# Shaping an antibody interface on a bacterial nucleotidyl transferase domain

The starting design is an antibody Fv, with a heavy chain (HC) and a light chain (LC), that sits against a bacterial polymerase nucleotidyl transferase domain-containing protein. None of these binders has been made or assayed, and all structures and binding effects are computed.

Target sequence: MKKTPNISLKEIEKYSREIAEKFHPEQIILFGSHAYGEATPDSDVDLLVVMEFVGRPVDKSYEIRRSTKSPFPLDLLVRRPSDLQRRIELGDFFLKEIMERGKVLL

Starting design: VH: QVQLVQSGAEVKKPGASVKVSCKASGYTFDEYDMNWVRQAPGQGLEWIGVIQIEVARTWLDQKFKDRVTITVDKSTSTAYMELSSLRSEDTAVYYCARSGDQGNYLAYWGQGTLVTVSS VL: EIVLTQSPATLSLSPGERATLSCRASESLQYITKDFVNWFQQKPGQPPKLLIHAASTLASGVPSRFSGSGSGTDFTLTISSLEPEDFAVYFCQQSYKIPLTFGGGTKVEIK

A model of the two together, with the target as the first chain:
């Protein structure tokens, strides 16, 4: 029985370009196991989309996921630039790790 | 006003598990992180882990990663810490502690839950 | 993990005296412009109480006789004039990186 193929960076970058074309974010950052070299076949692709938007981040994330066709299991977070900067300056562990170890795709 | 109310004291035998609850009130539960810290009798403080509730991410001290599970129930504004495979050296007061408005410091603390592990 | 070394272990003083408590970190706790060290007071049978965050920012409701200073690896908690309620154990704690760690404490006791 063959192992499930790992998701390639090329596939992730292709999907990121679809987000960029439709939503025009300021940044897209790959984080988590696919960025840190610990991906397994069951790992979600973790993306942080930095952009201006109205309303709750979870609602914007849902809008992006419904408007695009992810070819892989996806965990998508959306943050306003000012909110991201503020949380980083306050020492948020999760965002600090993303900034230190994440891969900027856009 | 922020309140964190923990479940009552527990007496356990070695090898058992314990689940401590921490019910939060006086703020928007999802907007802050919940930490767990313990203190053995006459000893210092030991951080166990944190859940970032908004993003559902948990961070644990490596010493506990195979024995601790941190969860939340958003509908009841309650955090939980479960410690398995208890040993006598796990006897301690266990605290929940909420993050602050201006960072990840431990601004508000529960009253503590004494867990005693004895044969 | 980051080790925090507090000194002295015990500080024996009288009310009205100035207390100076030291916390030294095994690596820098500065990130961008802030030092991620916090100070707590603990009395017997009570949870810790936050006094200072970000090295020098006084927590809400904490008397102005408490102050924090230092940067990088060396930090100080100062109590300018001890009140009877200030005789307690004091911990420093770093919130710079996982796992969060505490110092061993300084007991401030009545002479």
């Amino acid at each position: 029985m063959k192992k499930t193929p790992n998701i390639s960076l090329k596939e992730i970058e292709k999907y990121s370009r679809e987000i960029a074309e439709k939503f025009h974010p300021e940044q897209i950052i790959l984080f988590g196991s696919h960025a840190y070299g610990e991906a397994t076949p069951d790992s979600d692709v973790d993306l942080l989309v930095v952009m201006e938007f109205v309303g709750r981040p979870v609602d914007k994330s849902y809008e992006i996921r419904r408007s695009t066709k992810s070819p892989f299991p996806l965990d998508l977070l959306v943050r306003r630039p000012s909110d991201l900067q503020r949380r980083i300056e306050l020492g948020d562990f999760f965002l600090k790790e993303i900034m230190e170890r994440g891969k900027v795709l856009l | 006003q922020v309140q964190l109310v923990q479940s009552g004291a527990e007496v356990k035998k070695p090898g058992a598990s314990v689940k401590v609850s921490c019910k939060a009130s006086g703020y928007t539960f999802d907007e802050y992180d919940m930490n767990w810290v313990r203190q053995a009798p006459g000893q210092g403080l030991e951080w166990i882990g944190v859940i970032q509730i908004e993003v559902a991410r948990t961070w644990l001290d490596q010493k506990f990663k195979d024995r601790v599970t941190i969860t939340v129930d958003k509908s009841t504004s309650t955090a939980y810490m479960e410690l398995s495979s208890l040993r006598s050296e796990d006897t301690a007061v266990y605290y929940c502690a909420r993050s602050g408005d201006q960072g990840n410091y431990l601004a508000y603390w529960g009253q503590g839950t004494l867990v005693t592990v004895s044969s | 993990e980051i080790v925090l070394t507090q000194s002295p272990a015990t500080l024996s003083l009288s009310p009205g005296e100035r207390a100076t408590l030291s916390c030294r970190a095994s690596e820098s706790l500065q990130y961008i412009t802030k030092d991620f060290v916090n100070w707590f007071q603990q009395k017997p049978g009570q949870p810790p109480k936050l006094l200072i965050h970000a090295a020098s920012t006084l927590a809400s409701g904490v008397p102005s006789r408490f102050s924090g200073s230092g940067s990088g690896t060396d930090f100080t908690l100062t109590i300018s004039s001890l009140e009877p309620e200030d005789f307690a154990v004091y911990f420093c704690q770093q919130s710079y990186k996982i796992p969060l760690t505490f110092g061993g404490g300084t007991k401030v006791e009545i002479k």

Numbering runs sequentially along each chain. Binder residues carry HC or LC, and unlabelled residues belong to the target.

CDR-H2 reaches the target's strands, where HC E54 forms a salt bridge with R79 and HC R57 pairs with D46 and D75. Nearby, on a helix, F94 meets HC V55, HC R57 and HC W59, while F93 meets HC N104, LC I98 and LC L100. CDR-L1 lies along I88 to G91 and touches K96. Each trial applies swaps to the baseline, the best design so far.

## Trial 1

Does the variant with LC K34F, LC F36S and LC I98K lose affinity for the target?

Prediction: Yes, it is expected to lose affinity. LC F34 rests on E89 and L90, which the lysine only grazed, but the small LC S36 gives up the ring's packing on L90 and G91. LC K98 keeps F93 and adds a salt bridge to E97. The pose shifts, and HC Q52 loses its hydrogen bond to D92. The rearrangement may cost more than the new contacts return.

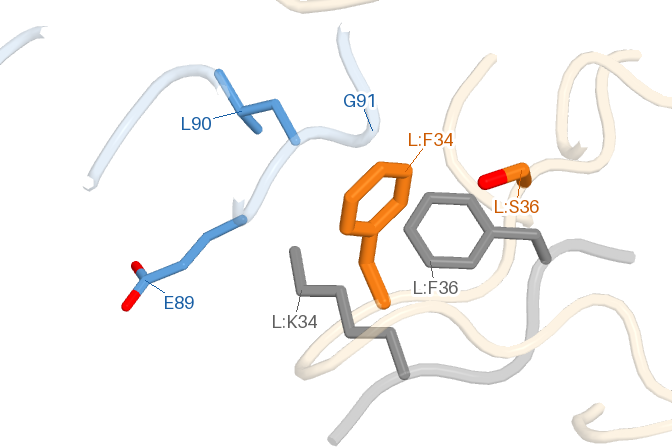
LC K34F and LC F36S near E89, L90 and G91, with old side chains gray, new ones orange and target residues blue. These views use one predicted model apiece and draw its polar contacts as dashes; only those that persist from model to model count as bonds in the text.

## Trial 2

What binding outcome is expected from HC G103Y with LC F36Y?

Prediction: Binding is likely impaired. HC Y103 packs against E89, and LC Y36 hydrogen-bonds to the backbone of I88 and E89. However, the binder moves, breaking the salt bridge from HC E54 to R79 and the hydrogen bond from HC N104 to G91. The added bulk may displace it from these anchors.

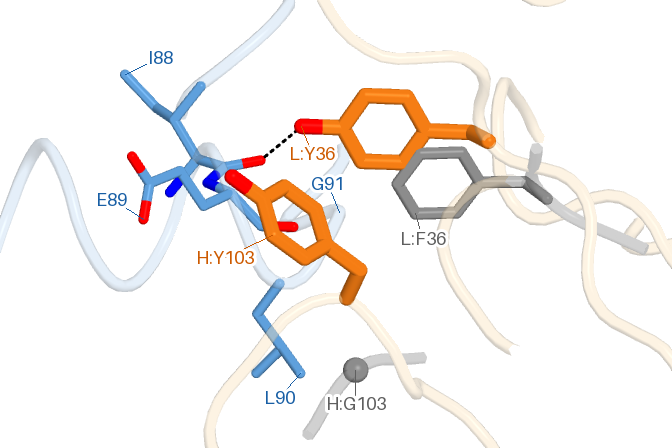
LC F36Y and HC G103Y with I88, E89, L90 and G91.

## Trial 3

Would the binder bind better or worse after HC R57K and LC F36H?

Prediction: Better, in the model. HC K57 stays on F94 but lacks the arginine's salt bridges here, and LC H36 only brushes L90. Elsewhere, HC Q52 trades D92 for packing on F94, HC E54 gains L77 and HC V55 gains D75. Since both swapped residues lose contacts, the benefit may come from how CDR-H2 settles. Both swaps enter the baseline.

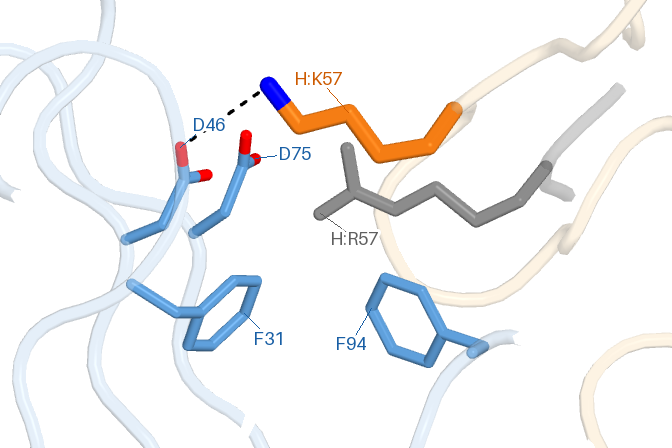
HC R57K with F31, D46, D75 and F94.

## Trial 4

How do HC Q52M and LC I98V alter the interaction with the target?

Prediction: The modelled interaction is greatly diminished. HC M52 spans L77 and F94, where glutamine reached only F94, and LC V98 still covers F93. HC V55 loses F94, and LC Y31 exchanges its hydrogen bond to the I88 backbone for packing. These modest changes do not explain so large a drop.

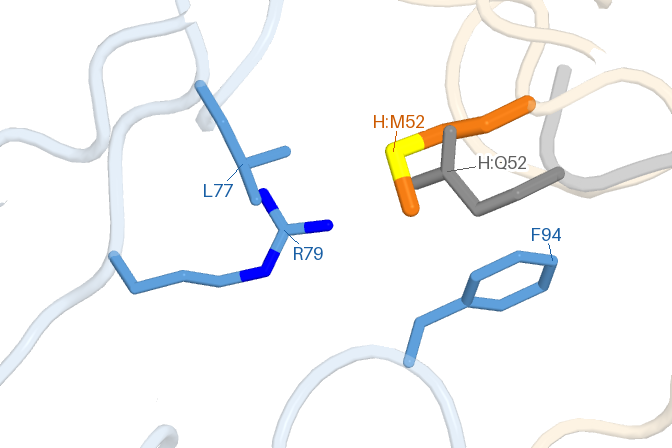
HC Q52M with L77, R79 and F94.

## Trial 5

Does the variant with HC Q52M, HC V55I and HC D101E lose affinity?

Prediction: No, it gains predicted affinity. HC M52 again spans L77 and F94. The larger HC I55 keeps D75 and L77 and reaches F31 in place of F94, while HC E101 preserves a backbone hydrogen bond to R87. HC D33 gains F94, and HC W59 gains F93 and E97.

Fuller coverage of this hydrophobic patch plausibly helps, but HC Q52M also appears in trial 4, so its value may depend on its partners. All three swaps join the baseline, in which HC K57 pairs with D46 and D75.

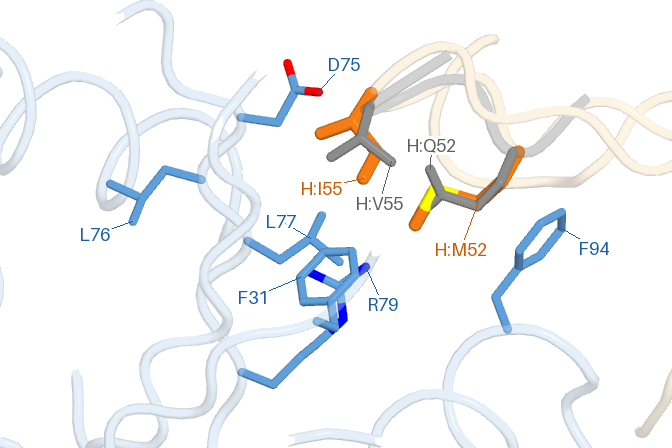
HC V55I and HC Q52M with F31, D75, L76, L77, R79 and F94.

## Trial 6

How should HC E101H with LC L100F compare with the baseline?

Prediction: Binding is likely impaired. HC H101 keeps the backbone bond to R87, and LC F100 meets F93 as leucine did. Some contacts form elsewhere, but HC D33 leaves F94, HC W59 leaves E97 and LC Y31 loses its bond to I88. The bulkier ring may unsettle the fit around F93, though the swaps are not separated.

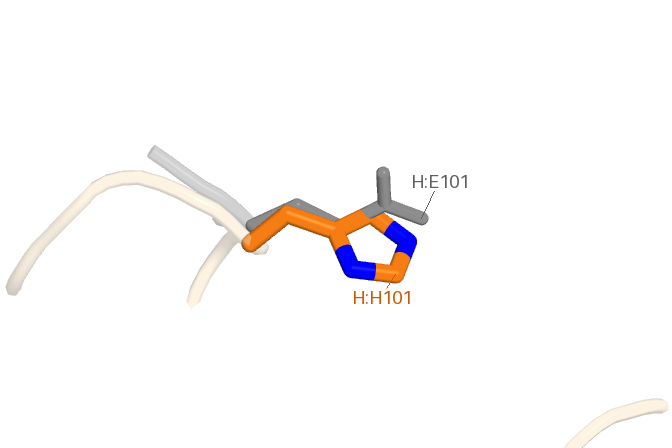
HC E101H, with no target residue close enough to be drawn.

## Trial 7

Is binding better or worse after LC S95D, LC Y96R and LC I98V?

Prediction: Neither, it should be similar. LC D95, like serine, hardly meets F93, and LC V98 maintains the packing on it. LC R96 replaces a marginal F93 contact with a positive charge near K96, an unfavorable pairing that shows no net cost here. LC I98V is evidently tolerable in this setting, despite trial 4.

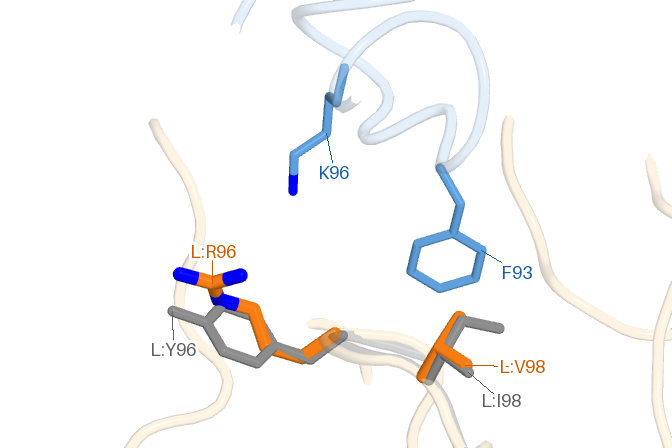
LC Y96R and LC I98V with F93 and K96.

## Trial 8

What do HC I55L, HC Q102K and LC S95T do to the interaction?

Prediction: It is sharply diminished in the model. HC L55 retains F31, D75 and L77 and adds F94, while HC K102 and LC T95 remain peripheral. As in trial 6, the links from HC D33 to F94, HC W59 to E97 and LC Y31 to I88 disappear. Leucine's different branching might disturb its neighbors, or the lysine might be repelled by R87.

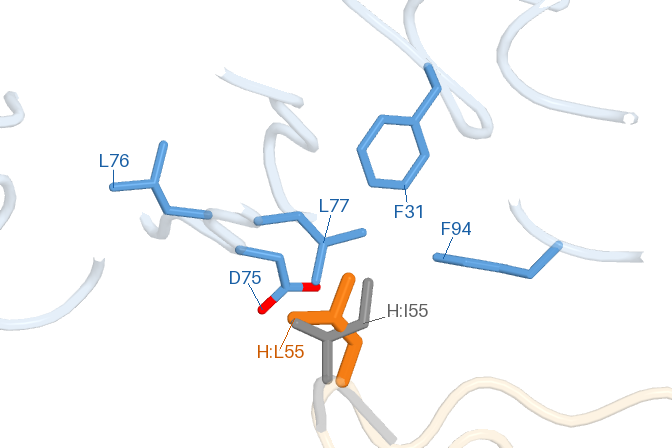
HC I55L with F31, D75, L76, L77 and F94.

## Trial 9

Does combining HC E54T, LC I98L and LC L100R cost affinity?

Prediction: Yes, a large loss is expected, and no reliable bound arrangement emerges. In the baseline, HC E54 packs against V58 and L77 and pairs with R79, and both LC residues cover F93. Threonine cannot form that salt bridge, and arginine brings charge to a hydrophobic contact. Either could be responsible.

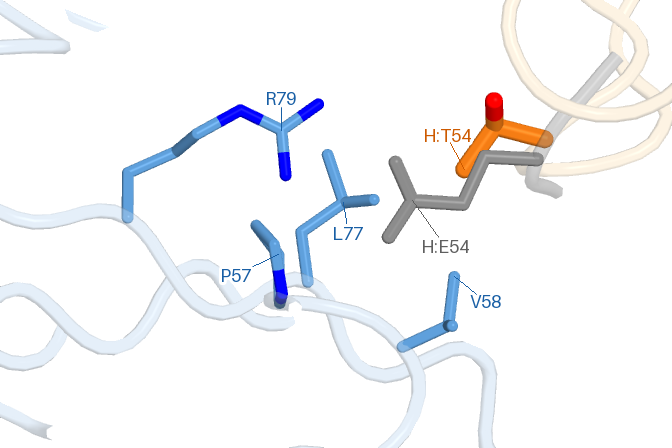
HC E54T with P57, V58, L77 and R79.

## Trial 10

What is the expected effect of LC S95D with LC K97E?

Prediction: Binding is likely comparable to the baseline. Both positions only skim F93, before and after. They seem too loosely engaged for the added negative charge to matter, and the baseline stands.

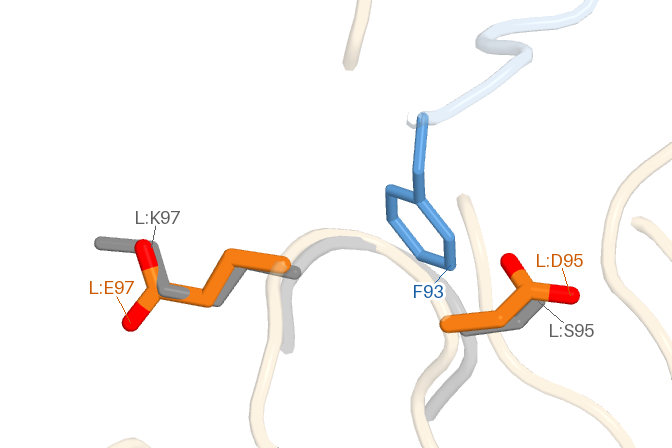
LC S95D and LC K97E with F93.

## Trial 11

Would the binder hold the target more or less tightly after HC E101K and LC Y31N?

Prediction: Less tightly, according to the model. HC K101 keeps the backbone bond to R87, although it reverses the charge near that arginine. LC N31 hydrogen-bonds to the backbone of I88 and E89 but gives up the tyrosine's packing on E89, G91 and K96. A small polar group probably cannot replace that broad ring.

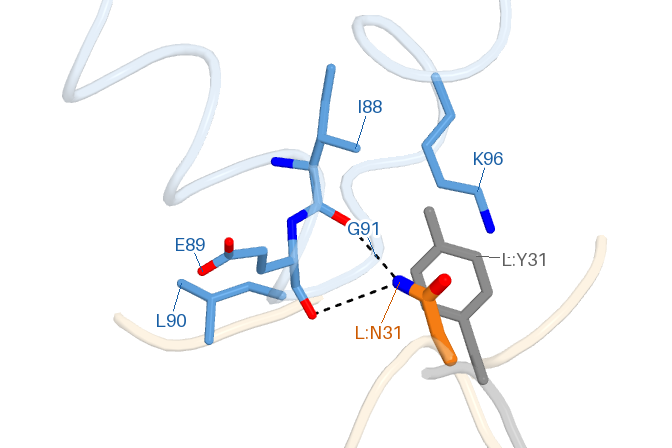
LC Y31N with I88, E89, L90, G91 and K96.

## Trial 12

How does the interaction change with HC M52N and LC L100T?

Prediction: The computed interaction is diminished. HC N52 keeps F94 but no longer reaches L77, and LC T100 has no lasting contact where leucine covered F93. LC Y31 also loses its I88 bond and E89 packing. Shorter, more polar side chains likely leave hydrophobic surface uncovered, and a new bond from HC N104 to the F93 backbone does not compensate.

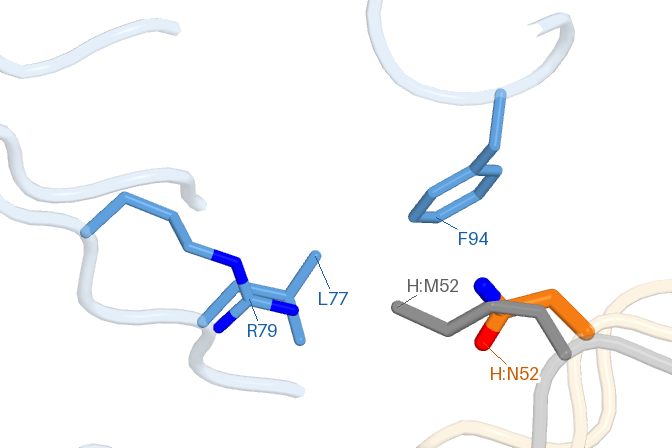
HC M52N with L77, R79 and F94.

## Trial 13

Does the variant with HC K57R and LC I98L lose affinity?

Prediction: No, predicted affinity is preserved. HC R57 pairs with D46 but lacks the lysine's contacts with D75 and F94, and HC W59 loses F93 and E97. LC L98 packs on F93 as isoleucine did. Keeping each residue's chemical class appears sufficient here, and the baseline is retained.

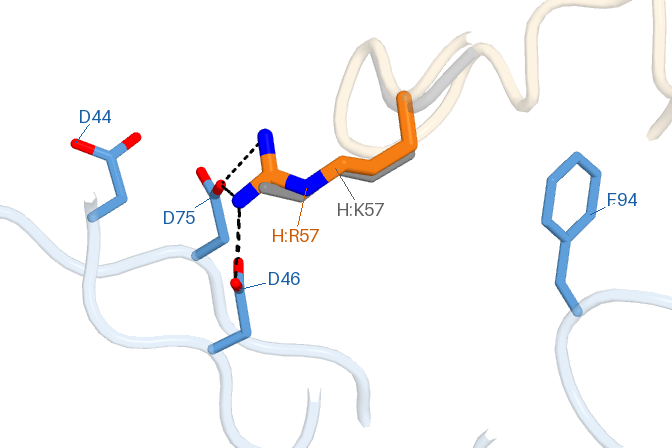
HC K57R with D44, D46, D75 and F94.

## Trial 14

What outcome is expected from HC T28V, HC E54I and HC N104F?

Prediction: Binding is likely to be severely impaired. HC V28 loses a faint contact with R56, and HC I54 loses V58, L77 and the R79 salt bridge. HC F104 packs on D92 and F93 but forfeits the hydrogen bond to G91. The pose shifts, taking HC M52 off L77 and HC I55 off F31. As in trial 9, removing the charged anchor is a plausible cause.

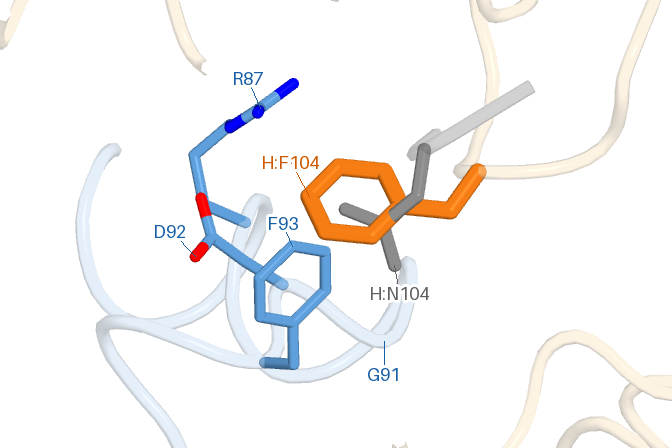
HC N104F with R87, G91, D92 and F93.

## Trial 15

Does the binder fare better or worse with HC I55F and HC E101Y?

Prediction: Much worse, apparently, with no dependable placement on the target. The baseline's HC I55 fits against F31, D75 and L77, and HC E101 bonds to R87 through its backbone. An aromatic ring may be too large at either site, but there are no new contacts to confirm this.

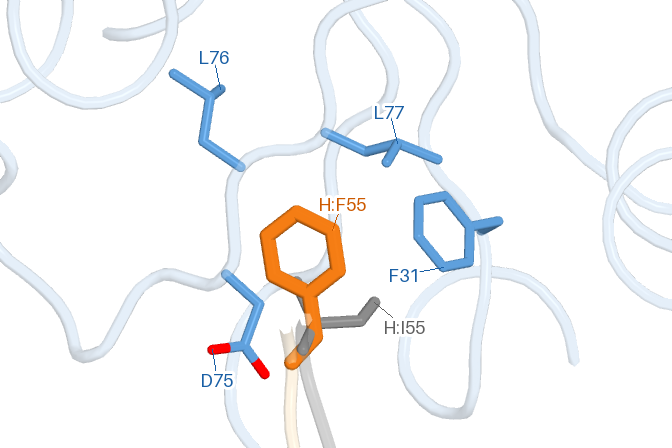
HC I55F with F31, D75, L76 and L77.

## Trial 16

How do LC S95F and LC K97F affect the interaction?

Prediction: The modelled interaction is greatly diminished. Both original residues just skim F93. LC F95 now presses on L90 and G91, while LC F97 finds no stable partner. LC Y31 loses G91 and its bond to I88, suggesting that the ring at LC 95 intrudes on its site.

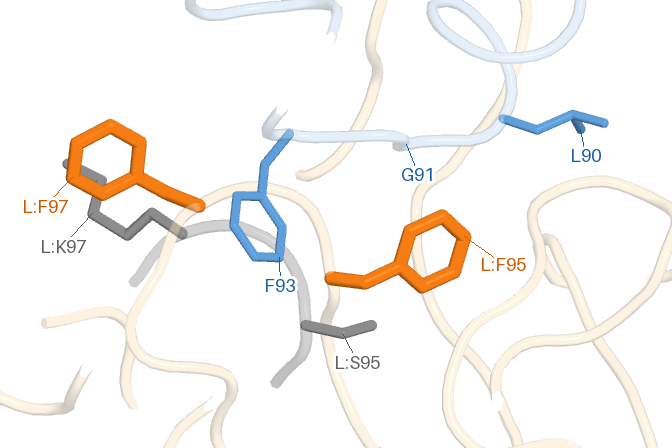
LC S95F and LC K97F with L90, G91 and F93.

## The best design

The design from trial 5 is the best overall, with a confidently modelled interface and far better predicted binding than the start. It carries HC Q52M, HC V55I, HC R57K, HC D101E and LC F36H.

Final design: VH: QVQLVQSGAEVKKPGASVKVSCKASGYTFDEYDMNWVRQAPGQGLEWIGVIMIEIAKTWLDQKFKDRVTITVDKSTSTAYMELSSLRSEDTAVYYCARSGEQGNYLAYWGQGTLVTVSS VL: EIVLTQSPATLSLSPGERATLSCRASESLQYITKDHVNWFQQKPGQPPKLLIHAASTLASGVPSRFSGSGSGTDFTLTISSLEPEDFAVYFCQQSYKIPLTFGGGTKVEIK

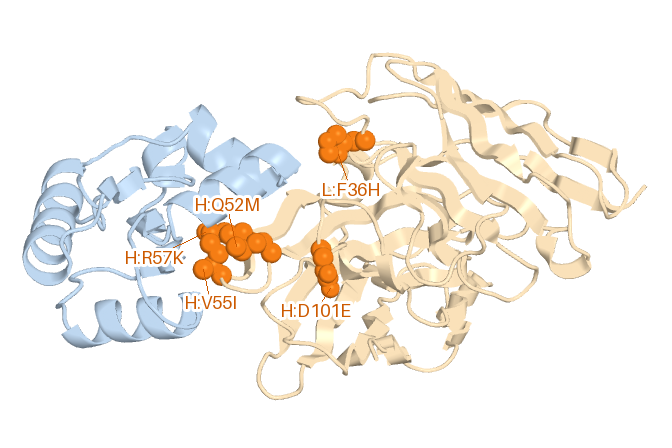
The whole final complex, with the target pale blue, the binder pale orange and side chains that differ from the start as orange spheres.

## What this target wants

The predictions favor a hydrophobic center with charged edges, though every trial combines swaps, so individual preferences are inferred. HC M52 and HC I55 together cover F31, L77 and F94, with HC D33, HC V50 and HC W59 also against F94. Around them, the favored pattern is glutamate at HC 54 for R79 and lysine or arginine at HC 57 for the patch formed by D46 and D75.

F93 is best served by aliphatic residues, with leucine at LC 100 and some latitude at LC 98. Along I88 to G91, the models favor the ring and hydrogen bond of LC Y31 and the polar amide of HC N104. HC E101 holds R87 through its backbone.

Changes to avoid, by these predictions, include removing the charge at HC 54, placing polar residues at LC 100, shortening HC 52 to asparagine, and adding rings at HC 55, HC 103 or LC 95. New contacts tend not to pay when they come at the expense of established ones.